# Mutations in a minibinder against a Planctomycetota FHA domain-containing protein

The binder covered a mixed surface on its target, an FHA domain-containing protein from Planctomycetota: hydrophobic loop and strand residues bordered by charged side chains. All structures and effects on binding were computed, and none was checked by experiment.

Target sequence: MAFPDAVDSRRQSSTTLPTSTLKADPVWQSECERYVLWIDGVGAWQLCMGGQFLIGGPTLEHQAADICLLANLSRQHATLKRIREDWFIQPHAATVVSGRTITDQTLLKTGDQIKLAERVRLGFRIPSILSGSAVIDFESSHRPTQSVNGIILMTDTCLLGPRRDHHVCCPDWGDLVVLFRQDGQLRCRSKLPLKVNDVQIRDSAPLQDGAIVSCEDLRFRIEKMKDGNGPSGRST

Starting binder, 75 residues: MDEELKERYKKLMKRLIELAAEYPPDIDEEEFEKMVEKKLESLFDTFNDDAMEELMKLADENPDEVFLIILSRRR

The predicted pose of the binder on its target:
Amino acid sequence: MAFPDAVDSRRQSSTTLPTSTLKADPVWQSECERYVLWIDGVGAWQLCMGGQFLIGGPTLEHQAADICLLANLSRQHATLKRIREDWFIQPHAATVVSGRTITDQTLLKTGDQIKLAERVRLGFRIPSILSGSAVIDFESSHRPTQSVNGIILMTDTCLLGPRRDHHVCCPDWGDLVVLFRQDGQLRCRSKLPLKVNDVQIRDSAPLQDGAIVSCEDLRFRIEKMKDGNGPSGRST
Amino acid sequence: MDEELKERYKKLMKRLIELAAEYPPDIDEEEFEKMVEKKLESLFDTFNDDAMEELMKLADENPDEVFLIILSRRR
Repeated sequence: MAFPDAVDSRRQSSTTLPTSTLKADPVWQSECERYVLWIDGVGAWQLCMGGQFLIGGPTLEHQAADICLLANLSRQHATLKRIREDWFIQPHAATVVSGRTITDQTLLKTGDQIKLAERVRLGFRIPSILSGSAVIDFESSHRPTQSVNGIILMTDTCLLGPRRDHHVCCPDWGDLVVLFRQDGQLRCRSKLPLKVNDVQIRDSAPLQDGAIVSCEDLRFRIEKMKDGNGPSGRST
Repeated sequence: MDEELKERYKKLMKRLIELAAEYPPDIDEEEFEKMVEKKLESLFDTFNDDAMEELMKLADENPDEVFLIILSRRR
């Protein structure tokens, strides 16, 4: 069930809405797939693969946000979206970008700080302009239920490698591993002689739930996150 | 199209084809050139001058990465 855009036009008068005390949030229909990326010796990241990403607080209802932070946030607080090579944030509740309160869709740039509600602070980066995918860093203590070092907003590619202009910096790796999407699948590719589940790959390979990628000096695994589980039947 | 941008496109294309000679396997040279040309045209249509300058800098410093990323992009 898709919800209409018209709901947003009433936000500036939130305390006067006729049904504000009983209003139900629209159902969020996620268009992304979410994974936890566990990188040996480096850390863990939530990987969101898609084109737009809802940030919100905890909910027991049928649909959680794509980025669900354990914090006092609206259940649907802000949406991050990539359009061509630019990133935008659409606030649905109190949001500040680099010191400016925003009320409508606003361009995000590398280095911007996003404040949600009173206390949640996030950093926004686009480490590689060639990739265009973004990273969310935590700048306050608020985290998702799954404890991770950061969140990757992957639109096409995600770069795991030894330099700081990679989405995850893995200093001891010998070379770059590229995660990318093809035909609706998450795949990996590298000049390194990668194995996926102990099978040597040639060019690239799909990464299914629980896949382990390794070679001489690196190992990581990817685990698909459950979102809203069985009742919705949703899988992206 | 800006003539400077056209020259940058040609330089990048030449560089990527040179790198493809080292990329194993199963790549026919003609098919690779067509794929790279198509992907670079997409980048050229979307990148502004500053983004193209950063791409060219990356191609000079880390050409294998540029090759792998372009190969992996959907466009």

Initially, the binder's fourth helix lay against target Leu130, Leu159, Leu176, Phe180 and Arg189, while a binder loop reached target Arg202 and Asp203. Each design mutated the baseline, the best binder up to that point, and was compared with it.

## 1. Tyr23Met

Tyr23Met gave a predicted loss. The binder's loop tyrosine had hydrogen-bonded to target Asp203, whereas methionine made no stable contact, probably because it lacks a hydroxyl to offer the carboxylate.

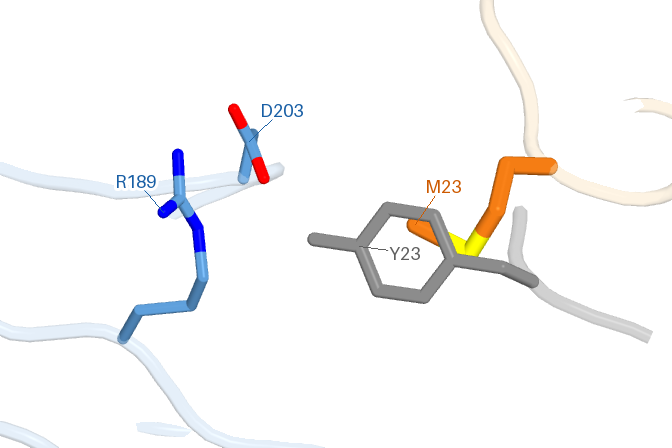
Tyr23Met near target Arg189 and Asp203, with the old side chain gray, the new one orange and target residues blue. Dashes in these pictures mark polar contacts in a single prediction; the text follows the consensus of the predictions, so the two can differ.

## 2. Tyr23Leu, Phe47Arg, Asp64Glu, Arg75Ala

This design ranked lower. Two binder loop contacts disappeared: Tyr23's hydrogen bond to target Asp203 and Phe47's packing against target Ile129. Glu64 preserved the salt bridge to target Lys191, and position 75 had no stable contact in either form. The loop changes were plausible causes, though neither was isolated.

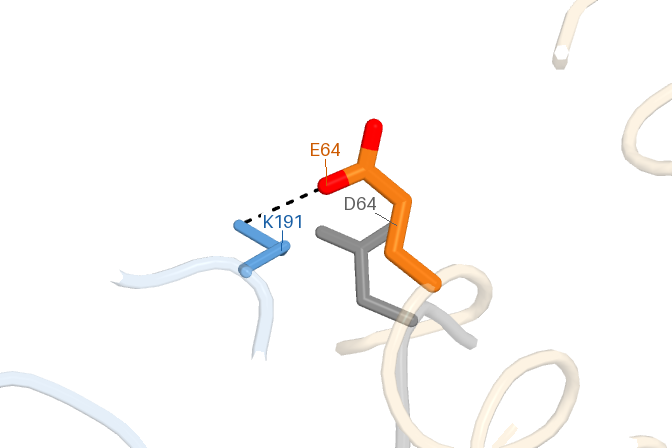
Asp64Glu beside target Lys191.

## 3. Glu65Val

Glu65Val produced a large predicted loss. From helix 4, the glutamate had formed a salt bridge with target Arg163, hydrogen-bonded to His166 and packed against Leu176. The variant could not be placed reliably. Short, branched valine may lack the necessary reach, and it also suits helices less well.

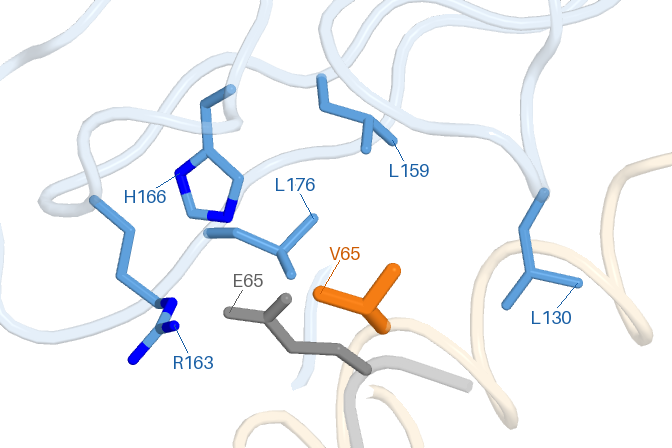
Glu65Val with target Leu130, Leu159, Arg163, His166 and Leu176.

## 4. Asp26Asn, Ile70Lys, Leu71His, Arg74Phe

These mutations came out behind in the prediction. The binder adopted a different pose, losing Asp26's salt bridge to target Arg202. Lys70 paired with target Asp165, His71 left target Arg189 for Glu85, Ile126 and Ile129, and Phe74 left target Asp156 and Arg181 for Ile129. The new contacts apparently did not compensate.

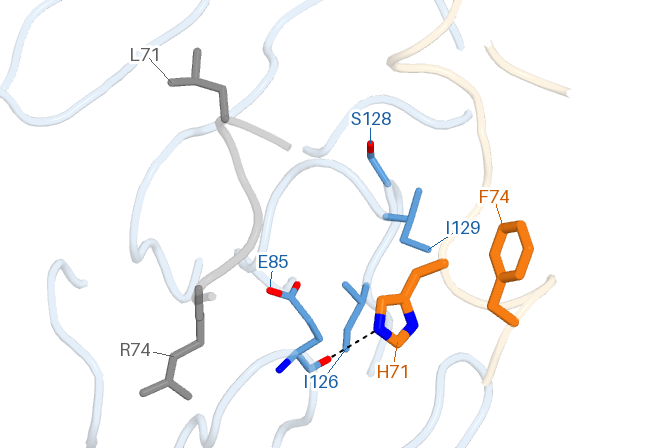
Leu71His and Arg74Phe near target Glu85, Ile126 and Ile129, with the old binder overlaid on the new pose.

## 5. Tyr23Phe, Leu58Val, Glu65Ala, Arg74Gly

The combination ranked far lower. Binder Phe23 packed against target Lys191 instead of bonding to Asp203, Ala65 only grazed target Leu130 and Leu176, and Gly74 made no stable contact. Val58 gained packing on target Ile129 and Leu130. Shortening position 65 may again have mattered, but the effects were inseparable.

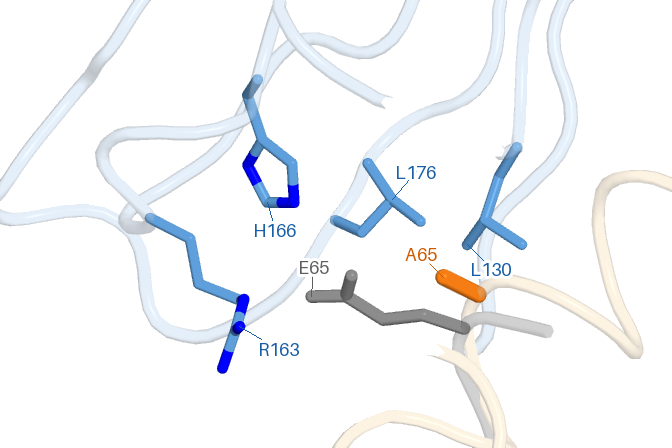
Glu65Ala with target Leu130, Arg163, His166 and Leu176.

## 6. Asp45Val, Glu65Trp, Ser72Gln, Arg75Trp

A large predicted loss followed these mutations, and no dependable pose emerged. Binder Asp45 and Arg75 had lacked stable contacts, but Glu65 and Ser72 both faced the target from helix 4, the serine touching target Phe180 and Arg189. Bulkier side chains at either site may have crowded the interface.

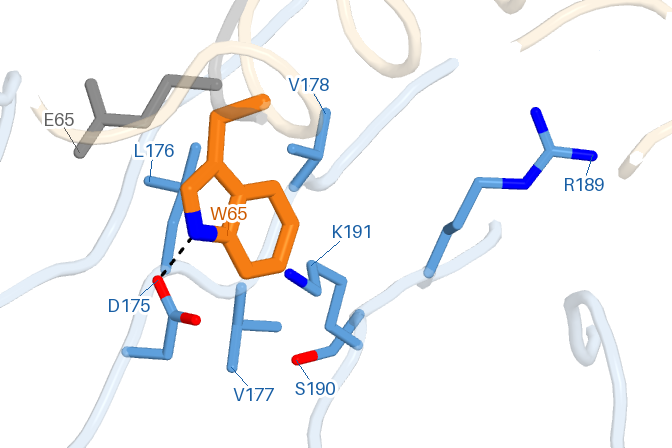
Glu65Trp near target Asp175, Leu176, Val178 and Lys191.

## 7. Tyr9Phe, Met35Lys, Leu55Val, Leu58Val

This design came out ahead in the prediction and became the baseline. In helix 3, Val55 packed against target Ile129 as well as Leu130, while position 58 remained marginal. Binder positions 9 and 35 made no stable contacts before or after.

Unmutated binder Lys39 gained hydrogen bonds to the backbone of target Ile129 and Leu130, although binder Arg73 lost its bond to that loop and binder Leu68 left target Lys191. Smaller side chains may have let the loop settle closer, but no single mutation could be credited.

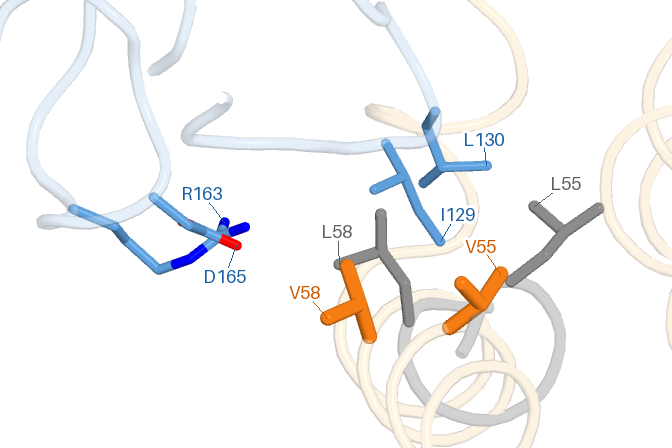
Leu55Val and Leu58Val with target Ile129, Leu130, Arg163 and Asp165.

## 8. Asp64Glu

Asp64Glu left the ranking essentially unchanged and was not retained. The longer helix 4 side chain kept the salt bridge to target Lys191 but no longer packed against it, suggesting that either acid could serve.

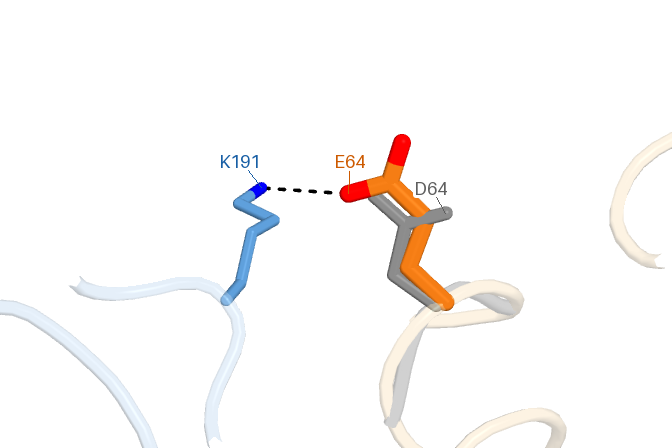
Asp64Glu and target Lys191.

## 9. Tyr23Glu, Pro24Asp, Phe47Lys, Arg74Pro

This set fell far behind in the prediction. Binder positions 23, 24 and 47 were left without stable contacts, removing the hydrogen bond to target Asp203 and packing against Glu85 and Ile129. Binder Pro74 touched target Asp156 but lost arginine's salt bridge. Adding acids near target Asp203 may also have been unfavorable.

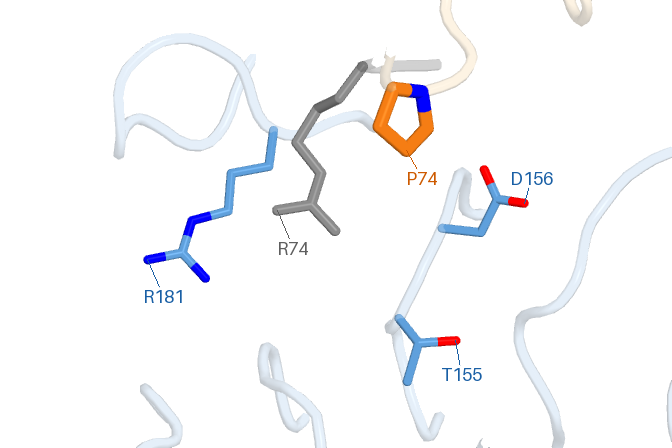
Arg74Pro with target Thr155, Asp156 and Arg181.

## 10. Tyr23Leu

On its own, Tyr23Leu ranked lower. Like methionine, leucine could not hydrogen-bond to target Asp203, and neighboring binder Pro25 lost its packing there too. Despite new contacts near the binder's C-terminus, the result supported a role for tyrosine in anchoring this loop.

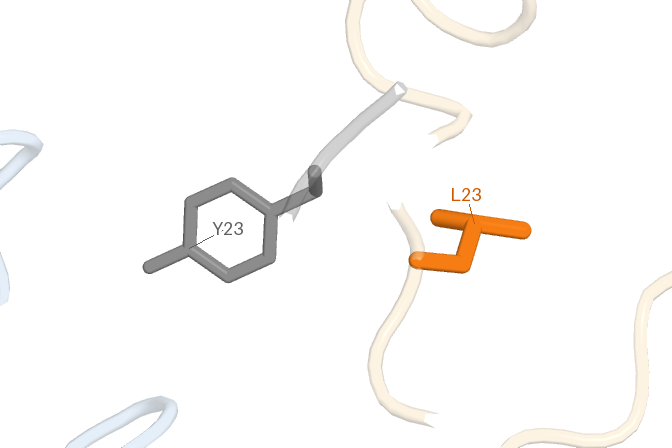
Tyr23Leu, with the old binder overlaid on the new pose and no target residue close enough to draw.

## 11. Ser42Gly, Phe47Met, Val58Trp, Val66Arg

The predicted loss for this design was large, and its placement was uncertain. Binder Ser42 had hydrogen-bonded to target Glu85, and Phe47 had packed against target Glu85 and Ile129. Both valines had lightly touched target Leu130, where added bulk or charge might fit poorly. Glycine could also have loosened helix 2.

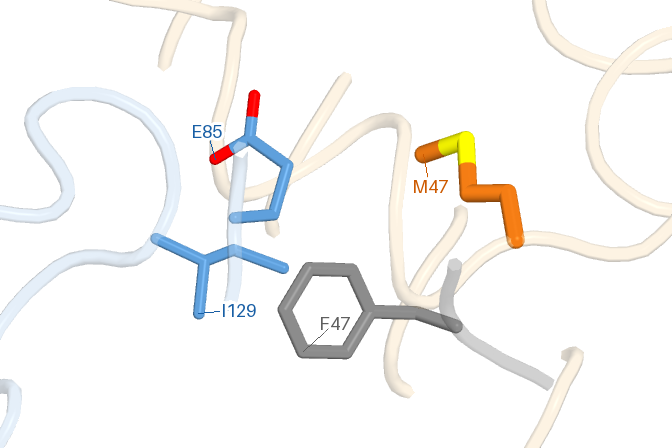
Phe47Met near target Glu85 and Ile129, with the variant overlaid on the earlier pose.

## 12. Pro25His

Pro25His gave a predicted gain and joined the baseline. Histidine preserved the loop's packing against target Arg202 and Asp203 and added a hydrogen bond to the Arg202 backbone, a likely benefit of its polar ring. In this model, binder residues around Phe47 also engaged target Ser9, Arg10 and Arg11, a change the local contacts did not explain.

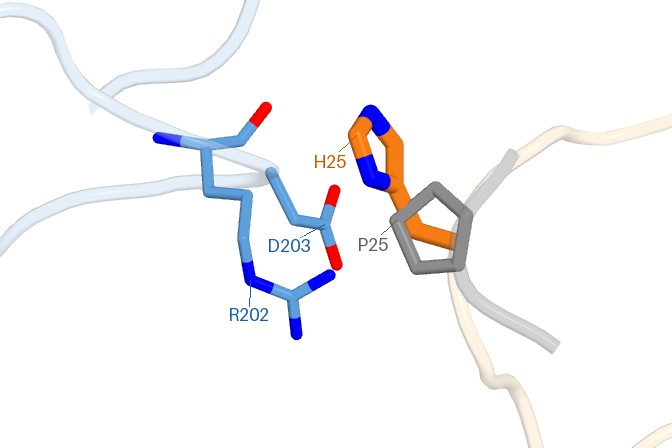
Pro25His with target Arg202 and Asp203.

## 13. Thr46Leu, Phe47Tyr, Leu71Ile, Arg73Gln

Together these mutations ranked far lower. Binder Leu46 and Tyr47 still touched target Glu85, but their backbone bonds to Arg11 vanished, along with packing against Ser9, Arg10 and Ile129. Ile71 stayed on target Arg189, and Gln73 bonded to the target Leu130 backbone. Release of the target's N-terminal segment plausibly contributed.

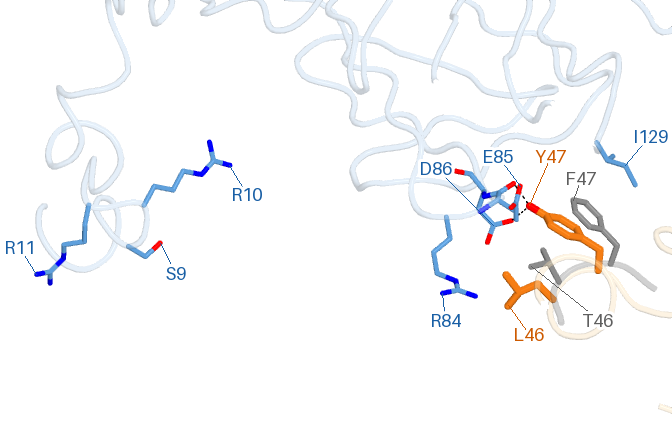
Thr46Leu and Phe47Tyr with target Ser9, Arg10, Arg11, Glu85 and Ile129.

## 14. Lys39Asp

Lys39Asp resulted in a predicted loss. From helix 2, lysine had formed a salt bridge with target Glu85, bonded to the Ile129 backbone and packed against Leu130. Aspartate, shorter and oppositely charged, did none of this. Binder Arg73 took up a salt bridge with target Glu85, apparently an insufficient replacement.

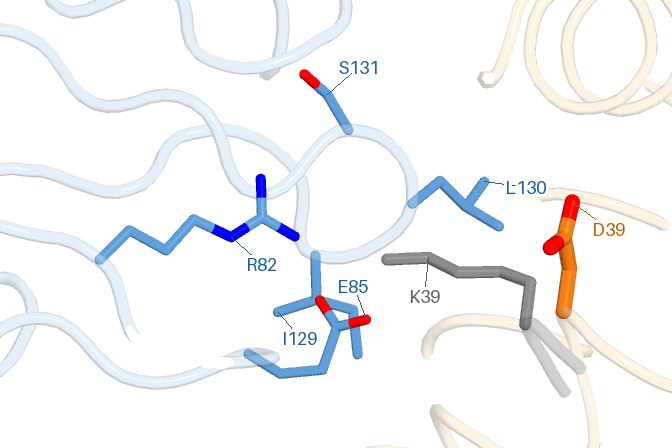
Lys39Asp with target Arg82, Glu85, Ile129 and Leu130.

## 15. Glu65Met

Glu65Met came out about level in the prediction, so glutamate stayed. Methionine gave up the salt bridge and hydrogen bond but packed against target Arg163, His166 and Leu176, and removed a negative charge near Asp175. Set against the valine result, this suggested that a long, flexible side chain mattered more than charge.

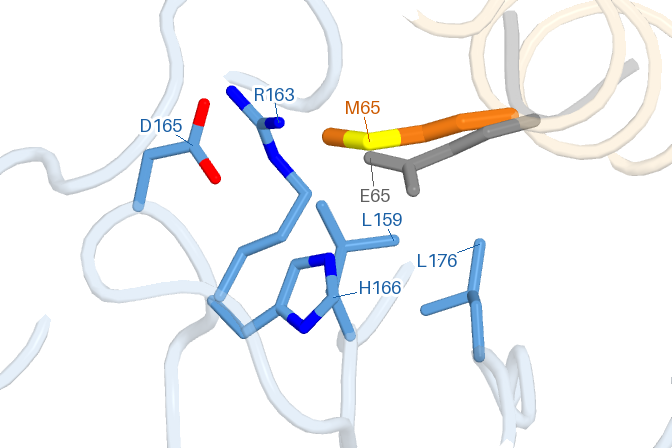
Glu65Met with target Leu159, Arg163, Asp165, His166 and Leu176.

## 16. Thr46Glu

Thr46Glu came out far behind in the prediction. The helix 2 threonine had packed against target Glu85 and shared a backbone hydrogen bond with Arg11. Glutamate only brushed target Arg84 and Glu85, and neighboring binder residues lost contacts with the target's N-terminal segment. Greater length and repulsion from target Glu85 may both have contributed.

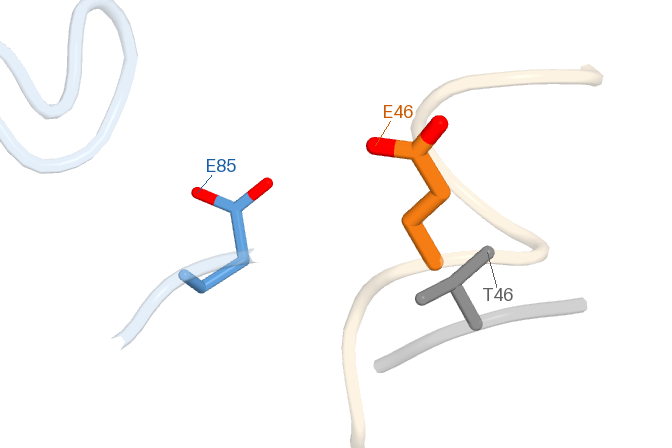
Thr46Glu near target Glu85, with the old binder overlaid on the new pose.

## 17. His25Ile

With His25Ile, the binder ranked lower. Isoleucine still packed against target Asp203 but lost the packing and backbone hydrogen bond at Arg202. More distant bonds to target Arg11 also disappeared. As with proline, a nonpolar side chain seemed less suited to this site.

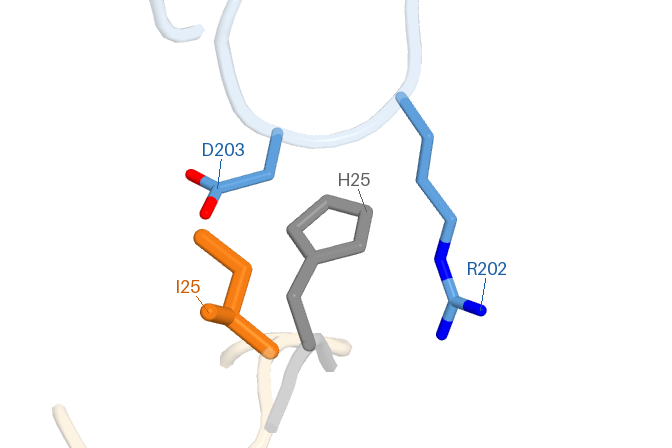
His25Ile with target Arg202 and Asp203.

## 18. Ser72Lys

Ser72Lys brought a large predicted loss and left no trustworthy pose. The helix 4 serine had sat against target Phe180 while hydrogen-bonding to Arg189. Lysine was probably too long for that space, as glutamine may have been in design 6, and its charge could have repelled the arginine.

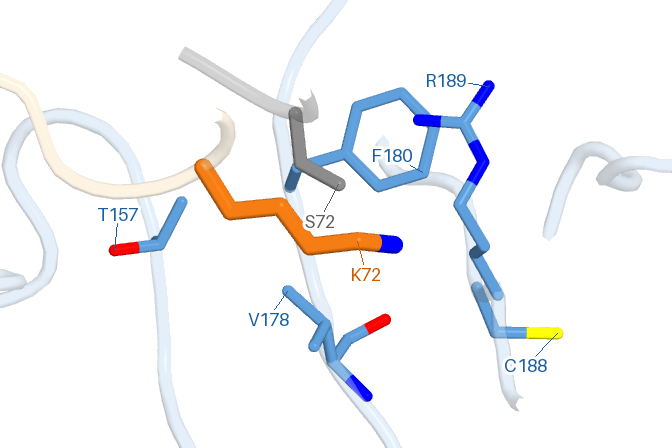
Ser72Lys near target Val178, Phe180 and Arg189, with the variant overlaid on the earlier pose.

## The resulting binder and the target's preferences

Design 12 was the best overall, carrying Tyr9Phe, Pro25His, Met35Lys, Leu55Val and Leu58Val. It ranked far higher than the starting binder, and its interface was predicted with confidence.

Final sequence: MDEELKERFKKLMKRLIELAAEYPHDIDEEEFEKKVEKKLESLFDTFNDDAMEEVMKVADENPDEVFLIILSRRR

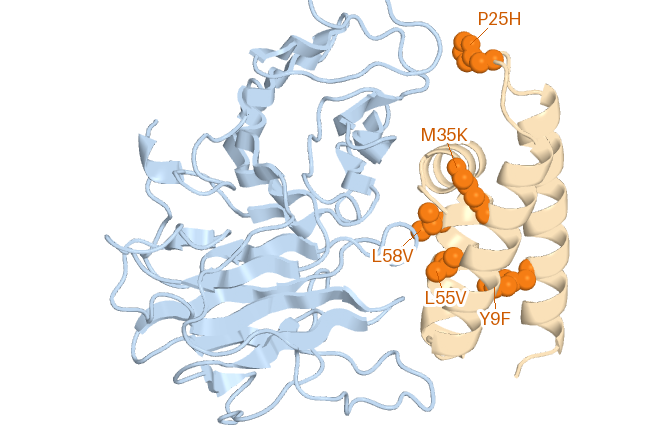
The final complex, with the target pale blue, the binder pale orange and side chains differing from the start shown as orange spheres.

The predictions favored polar rings facing target Arg202 and Asp203, supplied by binder Tyr23 and His25. Near target Glu85, they favored long, positive Lys39 and compact, uncharged Thr46. Binder Phe47, Val55, Val66 and Ile69 provided hydrophobic cover for target Ile129 and Leu130, although none was varied alone. On helix 4, position 64 accepted either acid opposite target Lys191, position 65 accepted long, flexible glutamate or methionine, and position 72 appeared to need a small residue such as serine.

The predictions argued against aliphatic replacements at binder positions 23 and 25, acids at 39 and 46, valine at 65 and lysine at 72.